# Minibinder variants against a Bacillota copper amine oxidase-like N-terminal domain-containing protein

The target is a copper amine oxidase-like N-terminal domain-containing protein from Bacillota.

Target sequence: MKRVLPFVLCLILLCGCADDGKSQFLEFVNVVSSAENISFSAEVSAQYSDKTAQFTLGYEQTADGASISVIEPEMLRGIKANVMGKNLSLEYDGAMLDIGTLDDAELSPMSSLPLIVQAMRNGHLEISWVEDDMLAARIIPADDYVVTLWIDSSLTPRSAEISYKENTVVLVEISDWSVSM

Starting binder sequence: NNKEKGPVTKEDVELFLEMFKENKRLLKRLRKKGISKKFAEHIEKAINRAEELFEYWLESGEIEARDELKGRLIVIHAALKFYLKIVEDPGEQ

Modelled complex:
């Protein structure tokens, strides 16, 4: 007596060889982490309540620390934030004001850029994927924060968003990105 | 020692009093928004230290104290304007 076993062709797409971009992201992290100098311009949109505040900021980092300069709006132009170790200070017209530490700082347009750079260097990668020919990465730099970063095929970051407690609060468009050893 | 002294002029005293008044007004506005509480605490401390420096300058006439006081009040004002921009509509100045 012959039994014919039905063969179900399991259409297994288990090997979905979808490139999630993880190796490309790790290469990006290595580039940023080994860079001595980082600079870029940022268009920053910060949500507060039902309002949006917009800034043009400049970011510069050396081995000694980072500075974030207000370029727009004009009435705030010349204000600079300095990060030296953990210390955060504001500078205007040659005077300095200590405003605490990055660990204690509430999220602001000024503190958003150091947070994004820290995410690039030391954040915990949750997931990465390819989106519109960009490498996208969801990164956890600290409790309650998520940084989502979009990186082009040249390993140039183009935009980021910061979510706090699952609400998007800061959007950043990056231009003039430069890293050097 | 560079403890140069000069007159404590009515014009300078009035300028600093107006700068304190404006900074305290802006801090009150920021506190009413109920955010940036740690920043507001740092600013309040900075204003209090500036008041101590103001009293010292009134007694001493030291030019370095006057110049330091002016710088502190200017940067406090700039910091308050920056943080108020975050929490308020860009209104008319």
């Amino acid at each position: 007596m012959k039994r014919v076993l039905p063969f179900v062709l399991c259409l297994i797409l288990l090997c979905g060889c979808a490139d999630d971009g993880k190796s490309q992201f790790l290469e990006f992290v290595n580039v940023v982490s080994s860079a001595e100098n980082i600079s870029f311009s940022a268009e920053v949109s910060a949500q507060y309540s039902d309002k949006t505040a917009q800034f043009t900021l400049g970011y510069e980092q050396t081995a000694d620390g980072a500075s974030i300069s207000v370029i727009e709006p004009e009435m705030l132009r010349g204000i600079k934030a300095n990060v030296m170790g953990k210390n955060l200070s504001l500078e205007y017209d040659g005077a300095m004001l200590d405003i605490g530490t990055l660990d204690d700082a509430e999220l602001s347009p000024m503190s958003s850029l150091p947070l994004i750079v820290q995410a690039m260097r030391n954040g915990h990668l949750e997931i990465s994927w390819v989106e519109d020919d960009m490498l996208a990465a969801r990164i956890i730099p600290a409790d309650d924060y998520v940084v989502t970063l979009w990186i082009d095929s040249s390993l140039t970051p183009r935009s980021a968003e910061i979510s706090y407690k699952e609400n998007t609060v800061v959007l950043v468009e990056i231009s003039d990105w430069s890293v050097s050893m | 020692n560079n403890k140069e002294k000069g007159p404590v002029t009515k014009e300078d005293v009035e300028l600093f009093l107006e700068m304190f008044k404006e900074n305290k007004r802006l801090l009150k506005r920021l506190r009413k928004k109920g955010i940036s509480k740690k920043f507001a605490e740092h600013i309040e401390k900075a204003i209090n230290r500036a008041e101590e420096l103001f009293e010292y300058w009134l007694e001493s006439g030291e030019i370095e104290a006057r110049d330091e006081l002016k710088g502190r009040l200017i940067v406090i004002h700039a910091a308050l304007k920056f943080y108020l921009k975050i929490v308020e509509d860009p209104g008319e100045q």

Every structure and every effect on binding described here comes from computation, not measurement.

## F82G

The starting binder serves as the first working design. Its F82, on helix 3, lies against a hydrophobic patch made of target F55, V70, L76, P109 and M110, and this variant replaces it with glycine.

The mutation is disfavored by the calculation, so F82 stays. The variant cannot be placed on the target with confidence. Removing the side chain probably leaves the patch uncovered, and glycine may also loosen the helix.

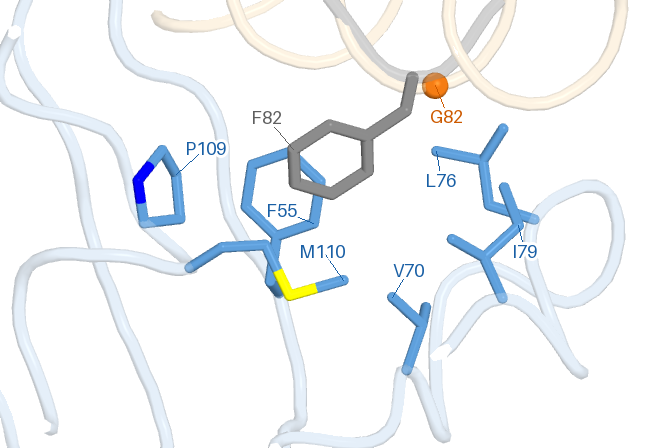
F82G overlaid on the working design's pose near target F55, V70, L76, P109 and M110, with the old side chain gray, the new one orange and target residues blue. Only one of the repeated predictions is pictured each time, with dashes for its possible hydrogen bonds; the discussion ignores those that don't recur across predictions.

## D89E

Binder D89 sits in the loop after helix 3 and touches target K51. Glutamate keeps its charge and adds one methylene.

The calculation shows no real preference, and D89 is retained. E89 still meets K51, so either acid seems to suit this spot. Elsewhere, binder H42 gains a hydrogen bond to the backbone of target I99 but loses its packing against G100, while binder F39 loses contact with I99.

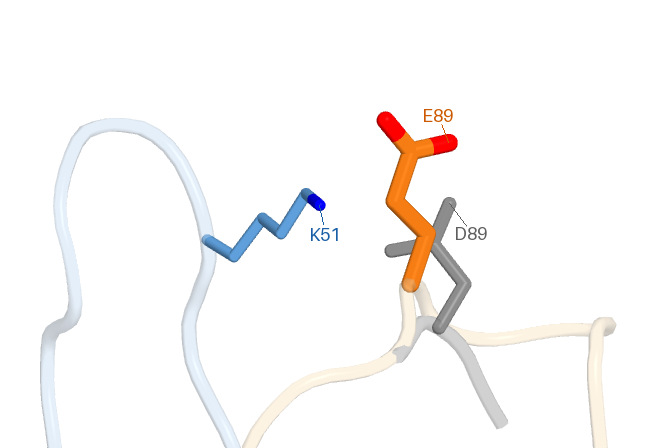
D89E beside target K51.

## V75N

On helix 3, binder V75 rests against the target strand residues E91, Y92, A95 and L97. Asparagine is similar in size but polar.

This variant is disfavored by the calculation and is set aside. No reliable bound arrangement emerges. A likely reason is that an amide pressed against a largely nonpolar surface gives up water without finding replacement hydrogen bonds.

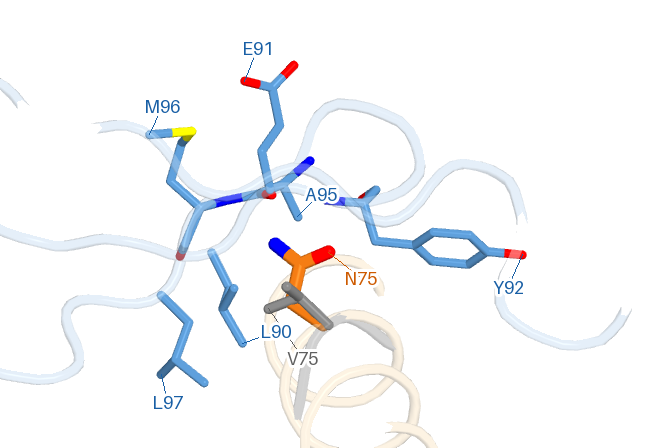
V75N overlaid on the working design's pose, with target E91, Y92, A95 and L97.

## I86F

Binder I86, near the end of helix 3, contacts target F55 and P109. Here it becomes a larger, aromatic phenylalanine.

The result is about even, which leaves I86 in place. F86 keeps P109 and reaches target A46 and S108, but no longer packs against F55. The ring appears to trade one set of contacts for another of similar value.

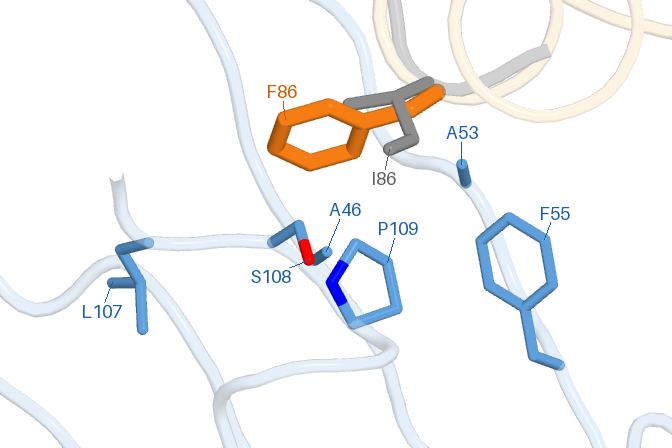
I86F among target A46, F55, S108 and P109.

## I74E

This mutation puts a negative charge on binder helix 3, where I74 leans on target Y92.

It is neither favored nor disfavored by the calculation, and the working design keeps I74. E74 still touches Y92, although its carboxylate comes close to the like charge of target D93. That tolerance suggests a partly exposed position where water can screen the repulsion.

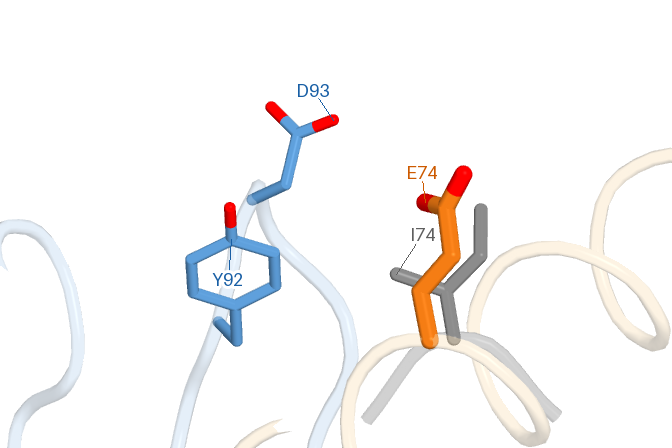
I74E next to target Y92 and D93.

## G71Y

Binder G71, earlier in helix 3, only grazes target A95. Tyrosine adds a large ring where there was no side chain.

The calculation disfavors the addition, and glycine remains. The modelled complex is too uncertain to give contacts. There may be too little room for a ring between the helix and the target.

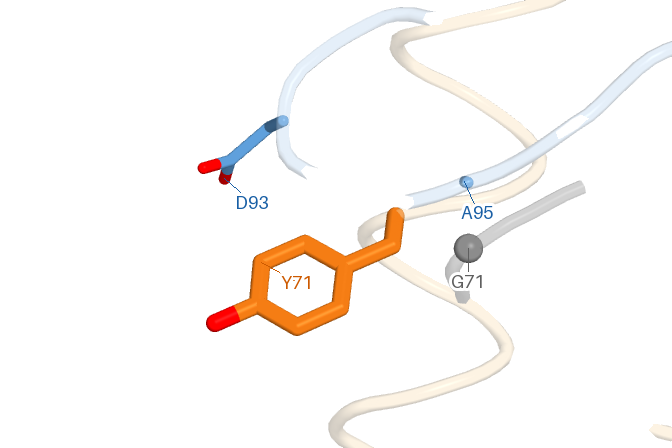
G71Y with target D93 and A95.

## Y83L

Y83 on binder helix 3 makes only glancing contact with target L90, I99 and S108. The variant swaps it for a branched, aliphatic leucine.

Leucine is disfavored by the calculation and is not carried forward. The binder has no well-defined placement, and the faint contacts of the original tyrosine do not explain why.

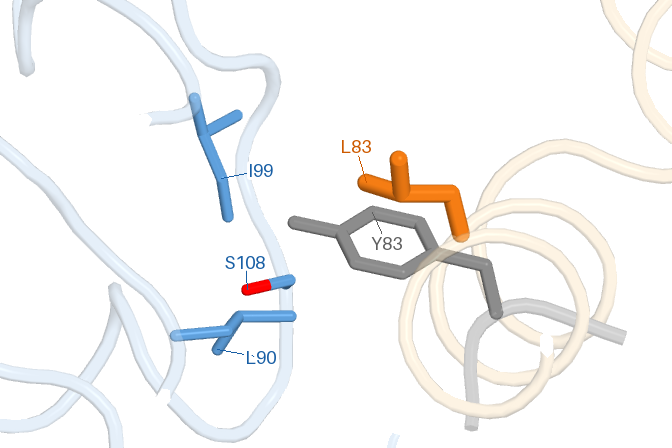
Y83L near target L90, I99 and S108.

## A79M

Binder A79, also on helix 3, brushes target L90 and L97. Methionine extends a longer hydrophobic side chain from that position.

With the variant disfavored by the calculation, A79 stays. No trustworthy pose is found. Light contact need not mean spare room: alanine may be what lets the helix sit close to the target strands.

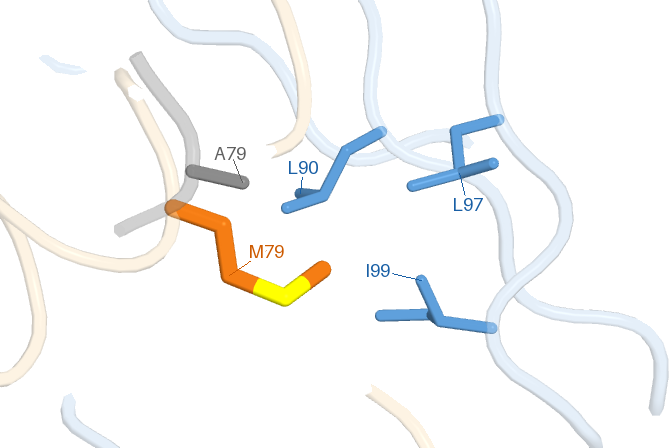
A79M with target L90, L97 and I99.

## A78I

The neighboring binder residue, A78, nestles against target I79 and Y92. Isoleucine adds bulk that branches right beside the backbone.

The calculation disfavors this mutation, so the working design is unchanged. The variant's position on the target is uncertain. Plausibly the methyl group already fills the available space, and isoleucine pushes the helix away.

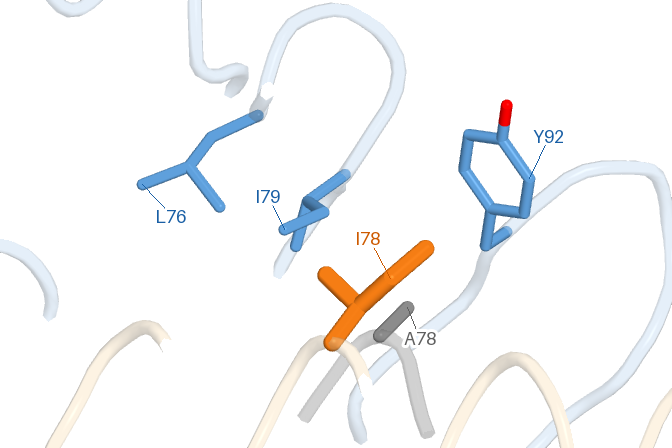
A78I near target L76, I79 and Y92.

## K85Y

Binder K85, toward the end of helix 3, lies along target F55 and P73. The mutation replaces this flexible, charged side chain with tyrosine.

K85Y is strongly favored by the calculation and enters the working design. Y85 retains F55 and P73, adds target A53 and L76, and forms a hydrogen bond to the backbone of target Q54. A broad ring probably covers this nonpolar surface better than lysine does, while still offering a polar group at its tip.

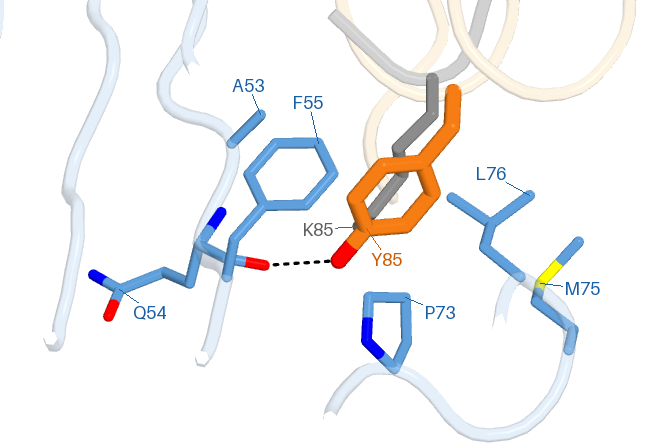
K85Y among target A53, Q54, F55, P73 and L76.

## Y85V

The newly installed binder Y85 touches target A53, F55, P73 and L76 and bonds to the Q54 backbone. This variant shortens it to valine.

Valine is heavily disfavored by the calculation, and Y85 is kept. V85 contacts target F55, M75 and L76 but misses A53, P73 and the hydrogen bond. Elsewhere, binder V75 picks up target L90 and binder F82 picks up L76, while binder F39 loses target I99. Hydrophobicity alone seems insufficient at position 85, where tyrosine's reach and shape probably matter.

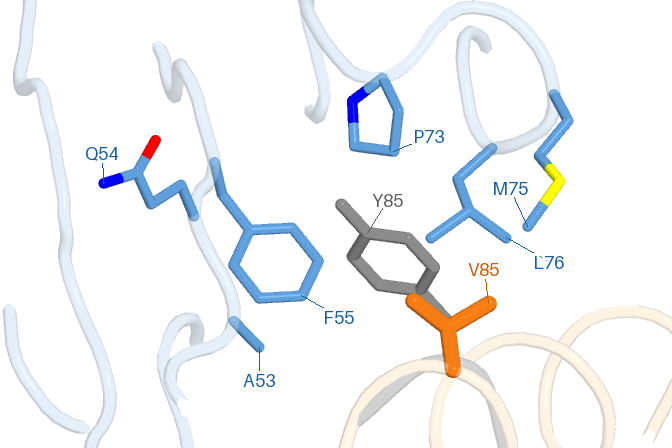
Y85V with target A53, Q54, F55, P73, M75 and L76.

## E22K

Binder E22 is on helix 1 and has no persistent contact with the target. Lysine reverses its charge.

The calculation is essentially indifferent, and E22 remains. K22 finds no lasting partner on the target either, as expected for a position away from the interface.

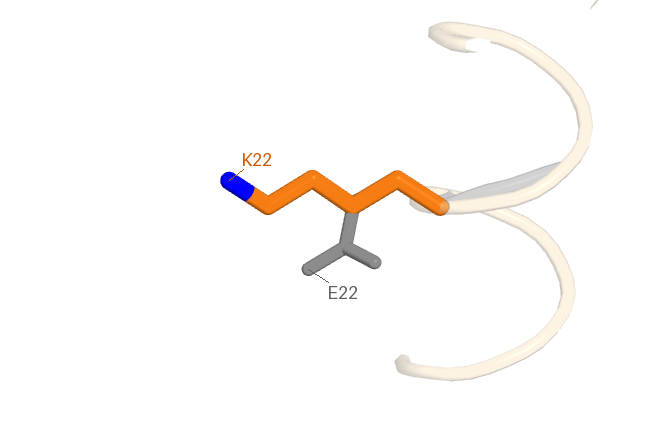
E22K, with no target residue close enough to be drawn.

## V75Y

In the working design, binder V75 sits against target E91, Y92, A95, M96 and L97. This time the replacement is tyrosine.

The calculation disfavors it by a wide margin, so valine stays. The variant has no dependable bound pose, possibly because the ring cannot fit against the strands. Taken with V75N, this suggests that the site needs a side chain that is both compact and nonpolar.

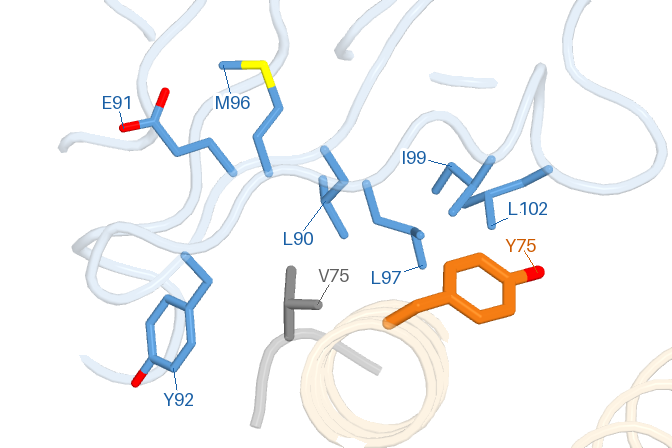
V75Y near target E91, Y92, M96 and L97.

## Y83S

Binder Y83 now rests against target S108. Serine removes the ring and leaves a small polar side chain on helix 3.

The two designs come out roughly level, and Y83 is retained. S83 makes no consistent target contact, while binder F82 gains contact with target L76. The ring therefore looks dispensable here. The contacts do not explain why leucine fares worse than serine, and the comparison is imperfect because only the serine variant carries Y85.

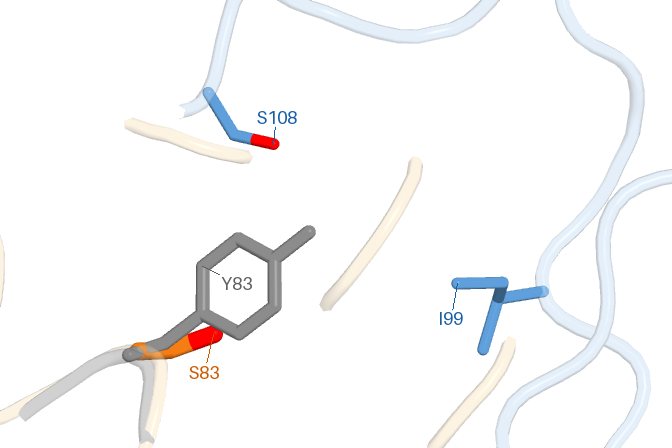
Y83S with target I99 and S108.

## S36F

Binder S36 lies in the loop before helix 2, where it hydrogen bonds to target E106 through both its backbone and its side chain. Phenylalanine exchanges the hydroxyl for a ring.

The calculation favors this variant by a large margin, making it the working design. F36 packs against target Y48 and E106. Serine's hydrogen bonds disappear, but the backbones of binder K38 and F39 now bond to E106, and K38 also packs against it. Binder Y85 loses its bond to target Q54. The gain probably comes from covering Y48 with a ring while the start of helix 2 settles around E106, though these effects cannot be separated.

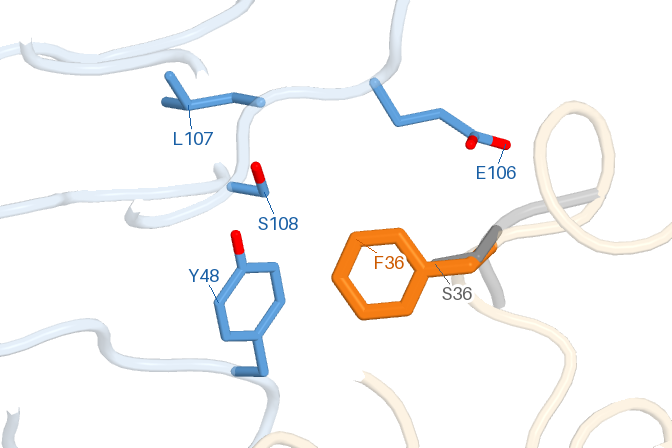
S36F beside target Y48, E106 and S108.

## K38N

Near the start of helix 2, binder K38 forms a salt bridge with target D104 and a hydrogen bond to that residue's backbone. It also packs against D104 and E106, and its own backbone bonds to E106. Asparagine is shorter and uncharged.

Neither version is clearly favored by the calculation, so K38 stays. N38 keeps both hydrogen bonds and the E106 contact, but gives up the salt bridge and packing with D104. Binder F36 additionally reaches target S108. The hydrogen bonds may matter more here than the charge pair.

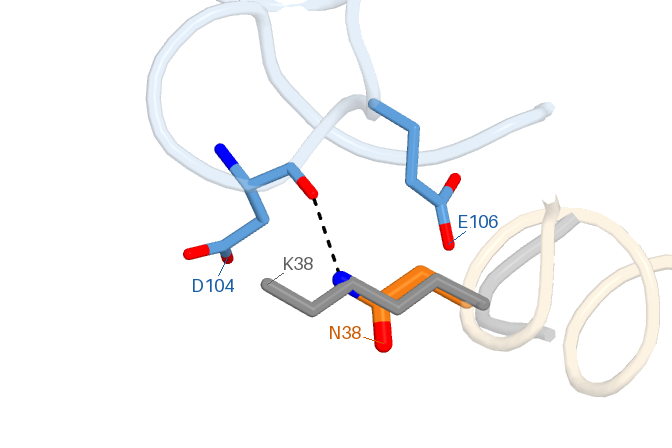
K38N with target D104 and E106.

## G71F

Binder G71 still makes only marginal contact with target A95. This variant puts phenylalanine at that helix 3 position.

The mutation is disfavored by the calculation and is dropped. F71 does pack against A95, so an added contact is no guarantee of better predicted binding. Since tyrosine is also disfavored, ring bulk is a likelier problem than the hydroxyl.

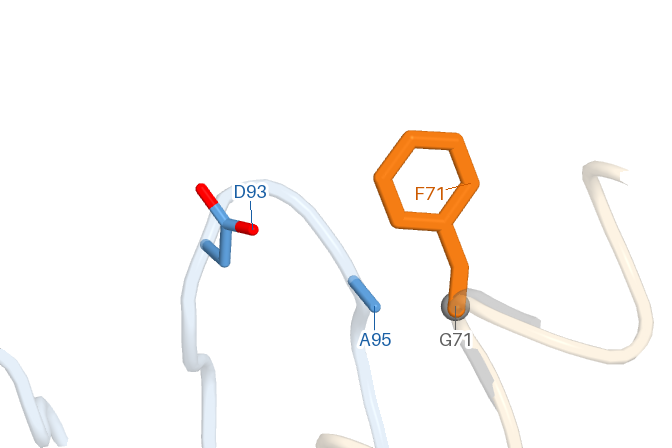
G71F near target D93 and A95.

## F82L

In the working design, binder F82 on helix 3 contacts target F55, V70 and M110. Leucine keeps the position hydrophobic with a smaller, branched side chain.

F82L is favored by the calculation and is carried forward. L82 keeps F55 and exchanges V70 and M110 for target I79 and L90, while binder Y85 regains its hydrogen bond to the target Q54 backbone. Alongside F82G, this suggests that the patch needs filling, and that leucine's shape suits it better than a ring, at least with F36 and Y85 present.

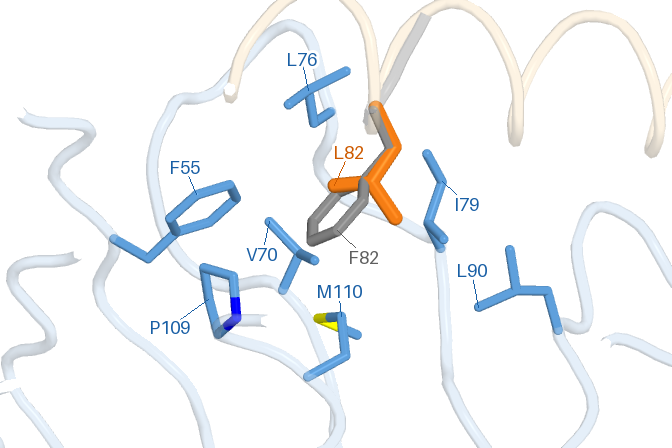
F82L among target F55, V70, I79, L90 and M110.

## S36F+F82L+K85Y

The best design overall carries S36F+F82L+K85Y. It is strongly favored by the calculation over the starting binder, and its interface is predicted with confidence.

Final binder sequence: NNKEKGPVTKEDVELFLEMFKENKRLLKRLRKKGIFKKFAEHIEKAINRAEELFEYWLESGEIEARDELKGRLIVIHAALKLYLYIVEDPGEQ

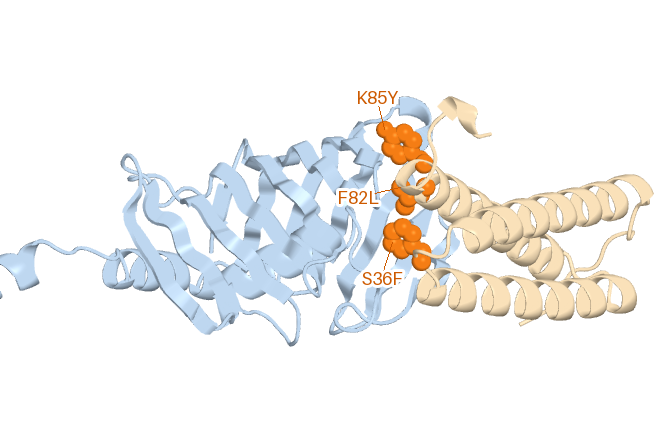
The whole final complex, with the target pale blue, the binder pale orange, and the side chains of binder F36, L82 and Y85 as orange spheres.

## What this target wants from a binder

The predictions favor a closely fitting, mostly nonpolar face on binder helix 3. Around target F55, they prefer leucine to phenylalanine at binder position 82, and strongly prefer tyrosine at 85, where it spans target F55, P73 and L76 and can reach the Q54 backbone. Along the target surface formed by I79, L90, Y92, A95 and L97, they favor keeping binder G71, V75, A78 and A79 small.

A second contact region comes from the binder loop and the start of helix 2. There the predictions favor phenylalanine at 36 against target Y48, with the backbones of binder residues 37 to 39 hydrogen bonding to target E106. The binder mutations E22K, K38N, I74E, Y83S, I86F and D89E each make little difference, suggesting some freedom at those sites, although Y83L is disfavored.

For predicted binding, the changes to avoid in the binder are aromatic rings at 71, a polar or bulky residue at 75, larger side chains at 78 or 79, removing the side chain at 82, and shortening Y85 to valine.